# Side-chain changes in a minibinder against a mycobacterial diphosphokinase

The target was 2-amino-4-hydroxy-6-hydroxymethyldihydropteridine diphosphokinase from Mycobacteriales, an enzyme of folate biosynthesis.

Target sequence: MSATAVLSIGANIGDADTCVRRLRGVINNFRDSGAEVRCSGVYVTPPWGGVEQEDFYNATLRVTWPQQTTSAQWAEGLLRQCQQLEAEADRVREVRWGPRTLDVDIVDIEGYASDDPRLSVPHPRAHLRAFVLVPWLEIEPTATLGGHSITELLEVLPPAELNAITRMEGVTL

Starting binder, 64 residues: RRISRRSRRLRRKAKKRLRKLKKKKKYYERMKKRDTENGHYYRSKIFKLEIEILIVEKLIRRLQ

The two are predicted to dock like this:
């Protein structure tokens, strides 16, 4: 028996190396806690809307904990771990009044669903996000969300969003 | 710019399916309000239908 979740992670504060290091930190944290992690490459989305935003760096993770079973308590534990990672990144950065340094979002949990607004599973908007779906396709081409393949979901996204996302070359997480 | 006979037939079938999907989504939305203990089940059904609706809507636009 195992528990599996799909996570979307992202960083956009600092240069590319800093953002990549933050993403690696998330992966290392899950591995140190006993999980098997399959991770995508890093995908870059340039900002729109001008000077207040930097490039976004995203990856999708498929994380498996052996000898665990999903439940409401298990899902809440995962949420707390994601929130702790986000909070730790903000504390280290010393920025209190800006956008979050690191995002760690739960996209889906295999065999588990929740209508809780604090922990909606599947994520209510992940199927609309190229920065979730494009990296996910890299690591799990046969994946489904809401009974639909990742390829099907990508086909309904605006072409401009798909064209804006690129895979960062020469970087392994 | 002529719409083919096959394309018109497919578009009509897709529109009929879209109406059925939206009706089923409304049913589950009502059930979710009435049966709060099973909210996660109904949310799961609604989520699947929302994605299917998006796919069919894209198909209809493509067949114009």
């Amino acid at each position: 028996m195992s528990a599996t979740a799909v996570l979307s992670i992202g960083a956009n504060i600092g240069d590319a190396d800093t953002c990549v290091r933050r993403l690696r930190g998330v992966i290392n944290n899950f591995r140190d806690s006993g999980a098997e992690v399959r991770c995508s490459g890093v995908y870059v989305t340039p900002p729109w809307g001008g000077v207040e935003q930097e490039d976004f760096y995203n990856a999708t993770l498929r994380v498996t904990w052996p000898q665990q079973t999903t439940s409401a308590q298990w899902a809440e534990g995962l949420l707390r771990q994601c929130q702790q990672l986000e909070a730790e990144a903000d504390r280290v950065r010393e920025v209190r009044w800006g956008p979050r340094t690191l995002d760690v979002d739960i996209v889906d949990i295999e065999g588990y669903a929740s209508d809780d607004p604090r922990l909606s599973v599947p994520h209510p908007r992940a199927h609309l996000r190229a920065f979730v779906l494009v990296p996910w396709l890299e690591i799990e081409p046969t994946a489904t969300l809401g009974g639909h393949s990742i390829t099907e979901l990508l086909e309904v996204l605006p072409p401009a969003e798909l064209n804006a996302i690129t895979r960062m070359e020469g970087v392994t997480l | 710019r002529r719409i083919s006979r096959r394309s018109r037939r497919l578009r009509r079938k897709a529109k009929k399916r879209l109406r059925k999907l939206k009706k089923k989504k409304k049913y589950y939305e009502r059930m979710k309000k009435r049966d709060t203990e099973n909210g996660h089940y109904y949310r799961s059904k609604i989520f699947k239908l929302e994605i299917e609706i998006l796919i069919v809507e894209k198909l209809i636009r493509r067949l114009q």

The site comprised target loops around Asp115, Pro122 and His148, together with helical residues including His127 and Val156. The binder met it mainly through its second helix, where Arg43 hydrogen-bonded to the target backbone and Phe47, Ile51 and Ile55 formed a nonpolar stripe. From the first helix, Lys32 made a salt bridge with target Asp115. All structures and binding effects described here were computed, not measured.

## Arg43Tyr and Ile51Arg

The candidate carrying Arg43Tyr and Ile51Arg fell far below the starting design in predicted binding. Arg43 had hydrogen-bonded to the backbone of target Val121 and Pro122, while Ile51 lay against target His127, His148 and Leu153. The candidate could not be placed reliably. A rigid ring may have missed the backbone bonds, or a long, charged side chain may have fitted poorly at position 51.

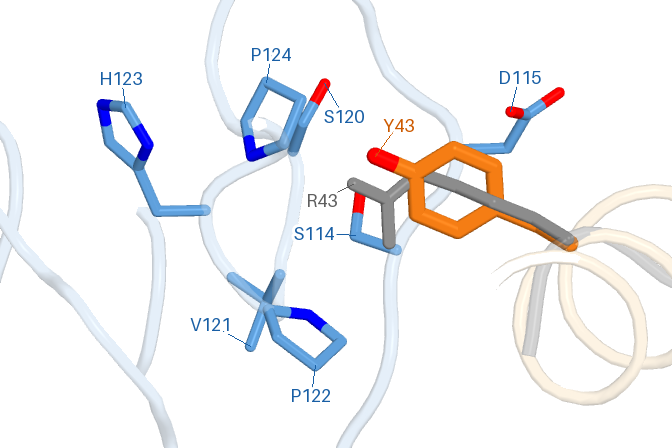
Arg43Tyr laid onto the earlier pose, with the old side chain in gray, the new one in orange and target residues, including Asp115, Val121 and Pro122, in blue. In every panel, a dashed line is a polar contact in that particular model; some don't hold up in repeat predictions, and the text doesn't count them.

## Phe47His and Lys48Pro

Following Phe47His and Lys48Pro, the binder was predicted to bind far more weakly. Phe47 had rested against target Pro122, His127, Leu145 and Gly146, and Lys48 against Gly146. No dependable pose emerged. Histidine is more polar than phenylalanine, and proline interrupts helical hydrogen bonding, so either could have been responsible.

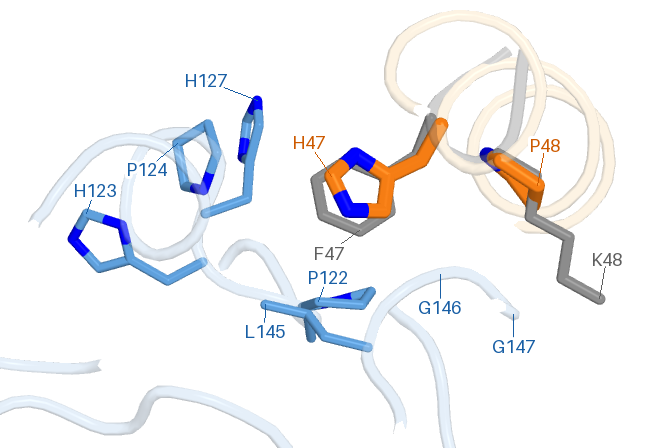
Phe47His and Lys48Pro laid onto the earlier pose, near target Pro122, His127, Leu145 and Gly146.

## Phe47Asp and Leu54Pro

The complex with the Phe47Asp and Leu54Pro candidate was modelled as far less tight than the starting complex. Its geometry was uncertain. Aspartate replaced the aromatic packing surface of Phe47 with a short, charged group. Leu54 had only grazed target His127, Leu128 and Val156, so any harm from proline more likely came through distortion of the second helix.

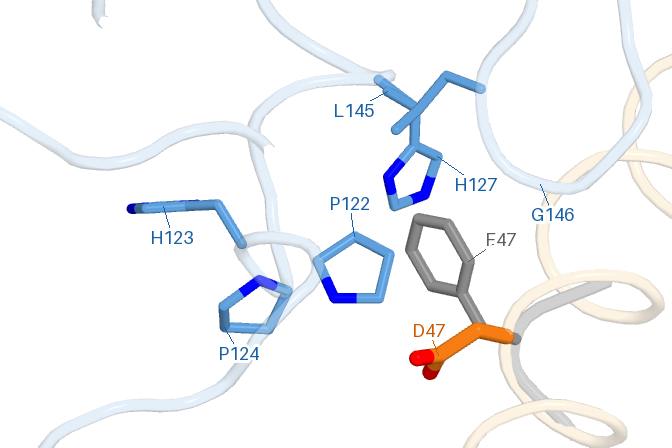
Phe47Asp laid onto the earlier pose, near target Pro122, His127 and Leu145.

## Arg43Gln and Glu52Asn

With Arg43Gln and Glu52Asn, the binder was expected to bind far less strongly. Arg43 had reached target Asp115, Ser120 and Pro122, and Glu52 had touched target His148. Both replacements were shorter and neutral and may have fallen short of these partners, although no reliable pose was available to show it.

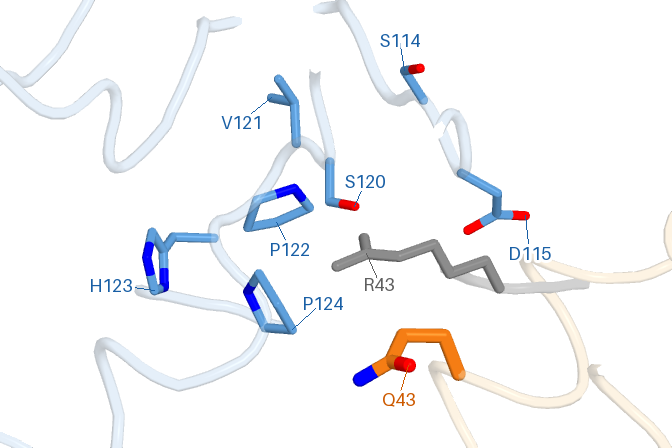
Arg43Gln beside target Asp115, Ser120 and Pro122.

## Ile51Val and Lys58Arg

Ile51Val and Lys58Arg made predicted binding worse. Valine removed a carbon from the side chain facing target His127, His148 and Leu153, while arginine put a broader charged group where Lys58 had met target Val156. The candidate's placement was uncertain, and neither change could be singled out.

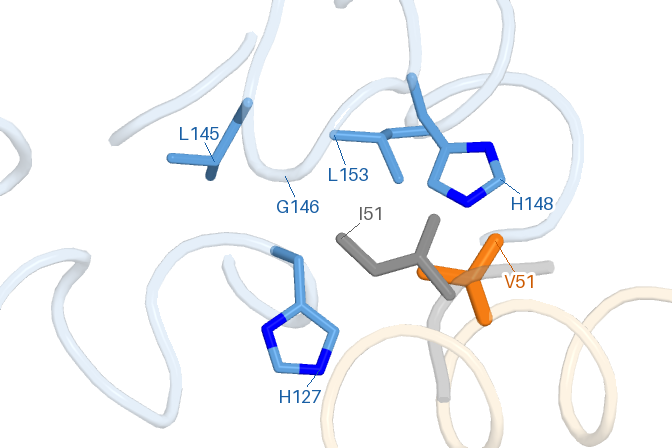
Ile51Val beside target His127, His148 and Leu153.

## Arg43Gln

When Arg43Gln was made alone, computed binding worsened. The pose was again unresolved, but the loss could now be assigned to position 43. Glutamine can donate hydrogen bonds, yet it probably lacked the reach or positive charge suited to the target backbone and nearby Asp115. The larger loss when it was paired with Glu52Asn suggested that the latter had carried its own cost.

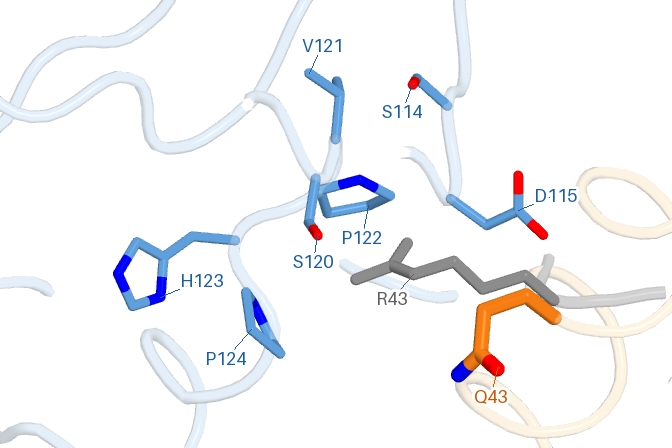
Arg43Gln beside target Asp115, Val121 and Pro122.

## Ser7Ala

The Ser7Ala candidate roughly matched the starting design in predicted binding. Neither side chain at this first-helix position made lasting contact with the target. The starting sequence remained the working design.

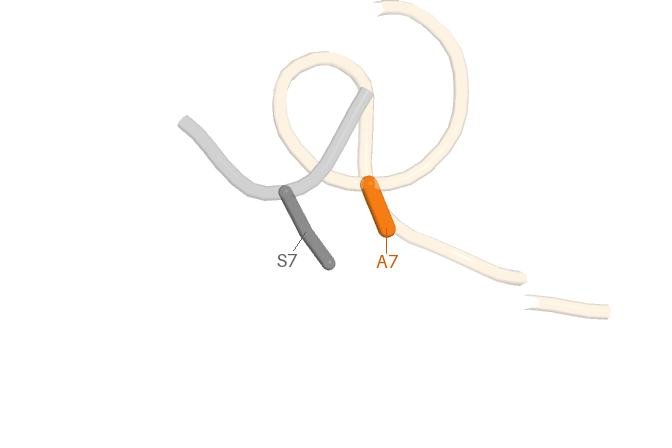
Ser7Ala, with no target residue close enough to be drawn.

## Ile55Lys

Following Ile55Lys, the binder was predicted to bind more strongly. Ile55 had lain against target His148 and Val156. Lysine kept only the Val156 contact, plausibly packing with its carbon chain while leaving its charge in water.

Elsewhere, His40 gained a backbone hydrogen bond to target Asp115, and Arg43 gained a salt bridge with Asp115 and a hydrogen bond to the backbone of target Ser114. Lys32 lost its salt bridge, and Phe47 lost contact with target Pro122. The benefit may therefore have come from a shift in how the binder sat. Ile55Lys entered the working design.

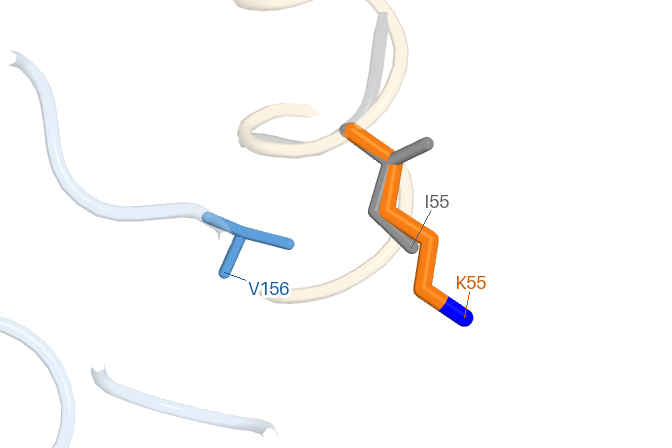
Ile55Lys beside target Val156, with the old binder laid onto the new pose.

## His40Met

The His40Met complex was modelled as tighter than that of the working design. In place of the backbone hydrogen bond between His40 and target Asp115, methionine lay along target Ala113, Ser114 and Asp115. Its flexible side chain may have followed this loop better than a ring could. Lys32 also recovered its salt bridge, and Arg43 exchanged hydrogen bonds to the backbone of target Ser114 and Val121 for one to Ser120. The change was carried forward.

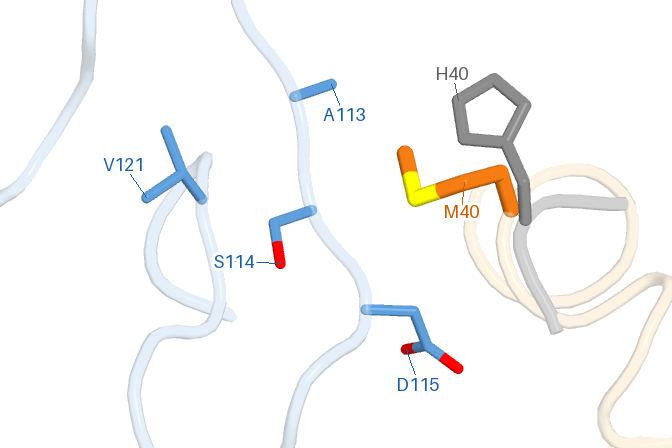
His40Met beside target Ala113, Ser114 and Asp115.

## Arg43Val and Glu50Pro

With Arg43Val and Glu50Pro, the binder was expected to bind far less strongly than the working design. Arg43 had hydrogen-bonded to target Ser120 and the Pro122 backbone, and Glu50 to target His127. Neither new side chain could make such bonds, and proline may also have bent the second helix. No trustworthy pose was obtained.

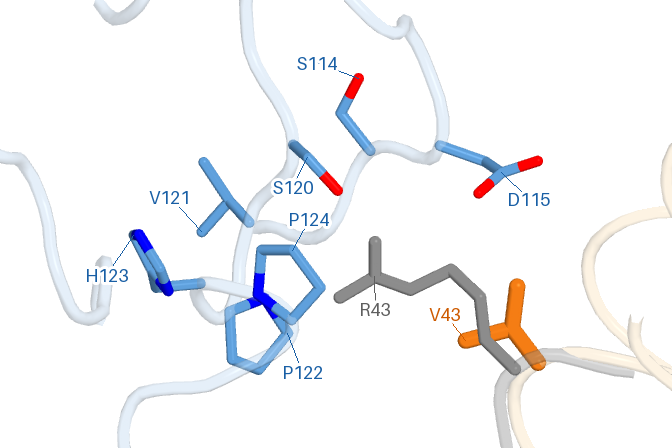
Arg43Val laid onto the earlier pose, near target Asp115, Ser120 and Pro122.

## Lys32Tyr and Arg61Glu

Lys32Tyr and Arg61Glu made predicted binding worse. Tyrosine gave up the salt bridge with target Asp115 but rested against that residue and hydrogen-bonded to its backbone. Near the end of the second helix, Glu61 lost the contacts Arg61 had made with target Pro158 and Pro159. Other contacts shifted too, with Arg43 bonding to the backbone of target Ser114 instead of to Ser120. Lost packing against the prolines was a plausible cause, but it was not isolated. Neither change was kept.

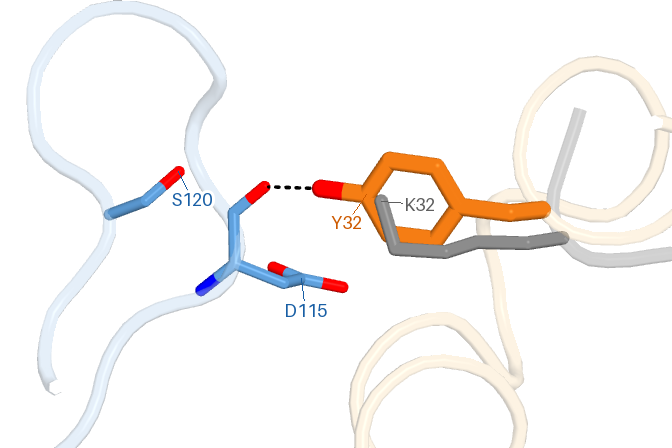
Lys32Tyr beside target Asp115 and Ser120.

## Lys48Glu and Ile51Val

When Lys48Glu and Ile51Val were made together, computed binding improved. Lys48 had no persistent contact in the working design, whereas glutamate touched and hydrogen-bonded to target His148. Val51 kept its contact with His148 but no longer reached target Leu153. Phe47 gained packing against target Leu145, and Met40 lost contact with target Ala113.

A carboxylate can accept a hydrogen bond from histidine, which made Glu48 a plausible source of the gain. However, Ile51Val had now appeared in both a weaker and a stronger candidate by prediction, and its own effect remained unknown. Both changes entered the working design.

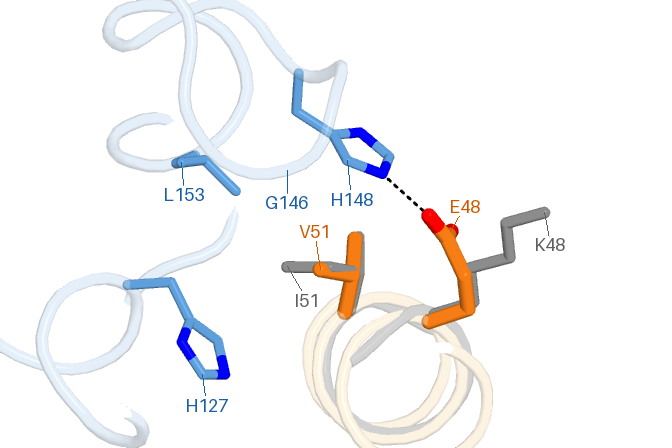
Ile51Val and Lys48Glu beside target His127, His148 and Leu153.

## Glu50Gly

The Glu50Gly candidate fell far below the working design in predicted binding. Glu50 had leaned against target His127 and hydrogen-bonded to it, while glycine made no lasting contact. Arg43 also lost its salt bridge with target Asp115. This single change showed that position 50 mattered, probably through the His127 interaction, although glycine may also have loosened the helix.

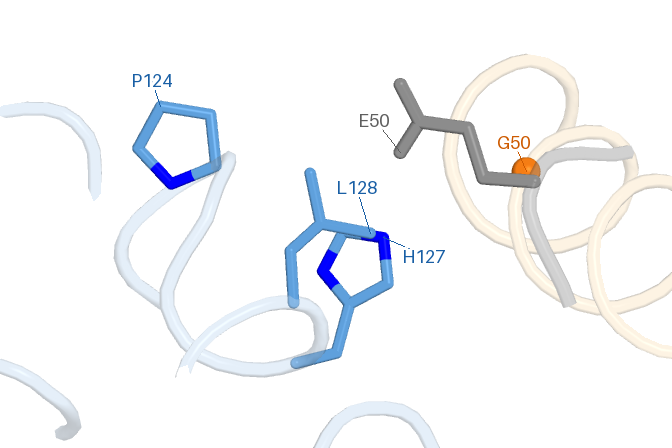
Glu50Gly beside target Pro124, His127 and Leu128.

## Lys32Phe and Arg43Lys

Following Lys32Phe and Arg43Lys, the binder was predicted to bind more strongly. Both positions lost their salt bridges with target Asp115 and packed against it instead. Lys43 retained the hydrogen bonds to target Ser120 and the Pro122 backbone and also touched Ser114. Met40 regained contact with target Ala113 and added a backbone hydrogen bond to Asp115.

The salt bridges thus appeared dispensable here. Unlike tyrosine, glutamine and valine, lysine preserved a long, positively charged donor at position 43, which may explain why it was accommodated. The gain could not be divided between the changes, and both were carried forward.

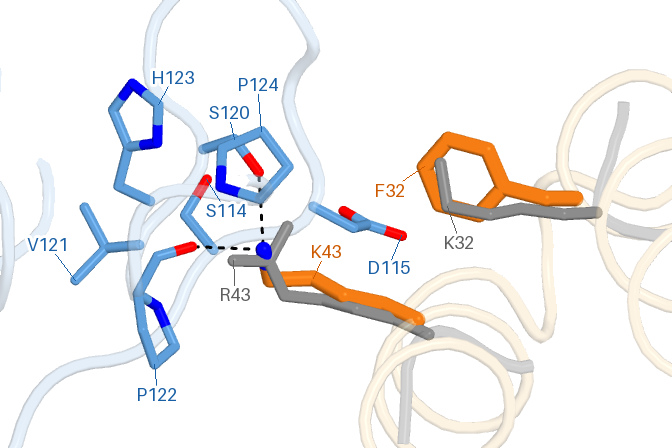
Arg43Lys and Lys32Phe beside target Ser114, Asp115, Ser120 and Pro122.

## Ser44Arg and Gln64Ala

The complex with the Ser44Arg and Gln64Ala candidate was modelled as about as tight as that of the working design. Neither position 44 in the second helix nor position 64 at the chain's end engaged the target steadily, before or after. The changes were not kept.

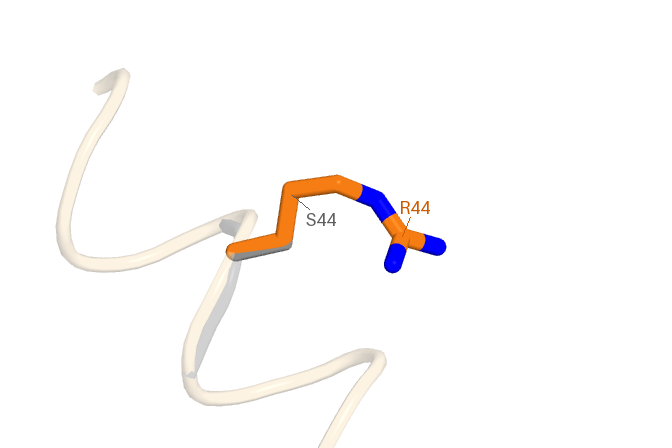
Ser44Arg, with no target residue near enough to be drawn.

## Ser44Arg

With Ser44Arg alone, the binder was expected to bind about as strongly as before. Although adjacent to Lys43, the arginine found no stable partner on the target, just as serine had found none. The working design was unchanged.

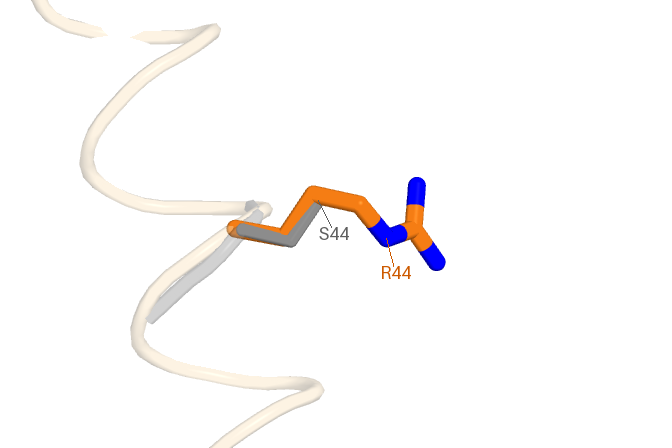
Ser44Arg in close-up, with no target residue within drawing range.

## The final design and what the target favors

The best design combined Lys32Phe, His40Met, Arg43Lys, Lys48Glu, Ile51Val and Ile55Lys. Its predicted binding was far better than that of the starting design, and its interface was modelled with confidence.

Final sequence: RRISRRSRRLRRKAKKRLRKLKKKKKYYERMFKRDTENGMYYKSKIFELEVEILKVEKLIRRLQ

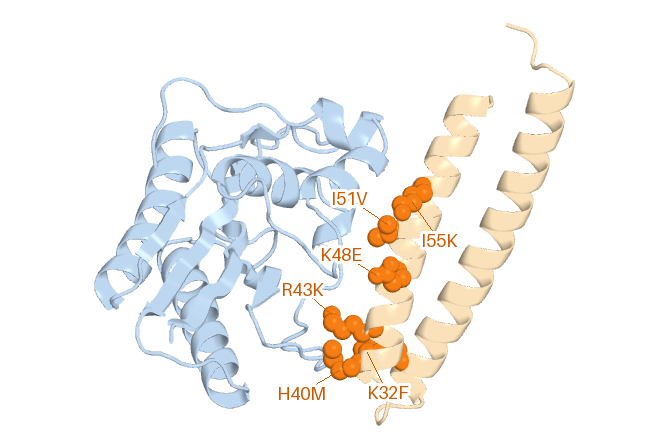
The whole final complex, with the target in pale blue, the binder in pale orange and the side chains that differ from the start as orange spheres.

The predictions favored an unbroken second helix with a long, positively charged side chain at position 43, hydrogen-bonding to target Ser120 and the Pro122 backbone. Single changes supported glutamate at 50 against target His127, methionine at 40 along target Ala113 to Asp115, and lysine at 55 beside target Val156.

Paired changes gave less direct support for phenylalanine at 47 against target His127 and Leu145, glutamate at 48 with a small nonpolar residue at 51 near target His148, and phenylalanine at 32 against target Asp115. At the far end of the interface, Leu54 met target Val156, Lys58 hydrogen-bonded to the backbone of target Glu155, and Arg61 lay against target Pro158 and Pro159.

The predictions disfavored neutral replacements at 43 and glycine at 50. Candidates with proline in the second helix, a polar residue at 47, arginine at 51, asparagine at 52 or glutamate at 61 also fared poorly, though each carried a second change. The changes at positions 7, 44 and 64, which made no lasting target contact, offered no predicted benefit.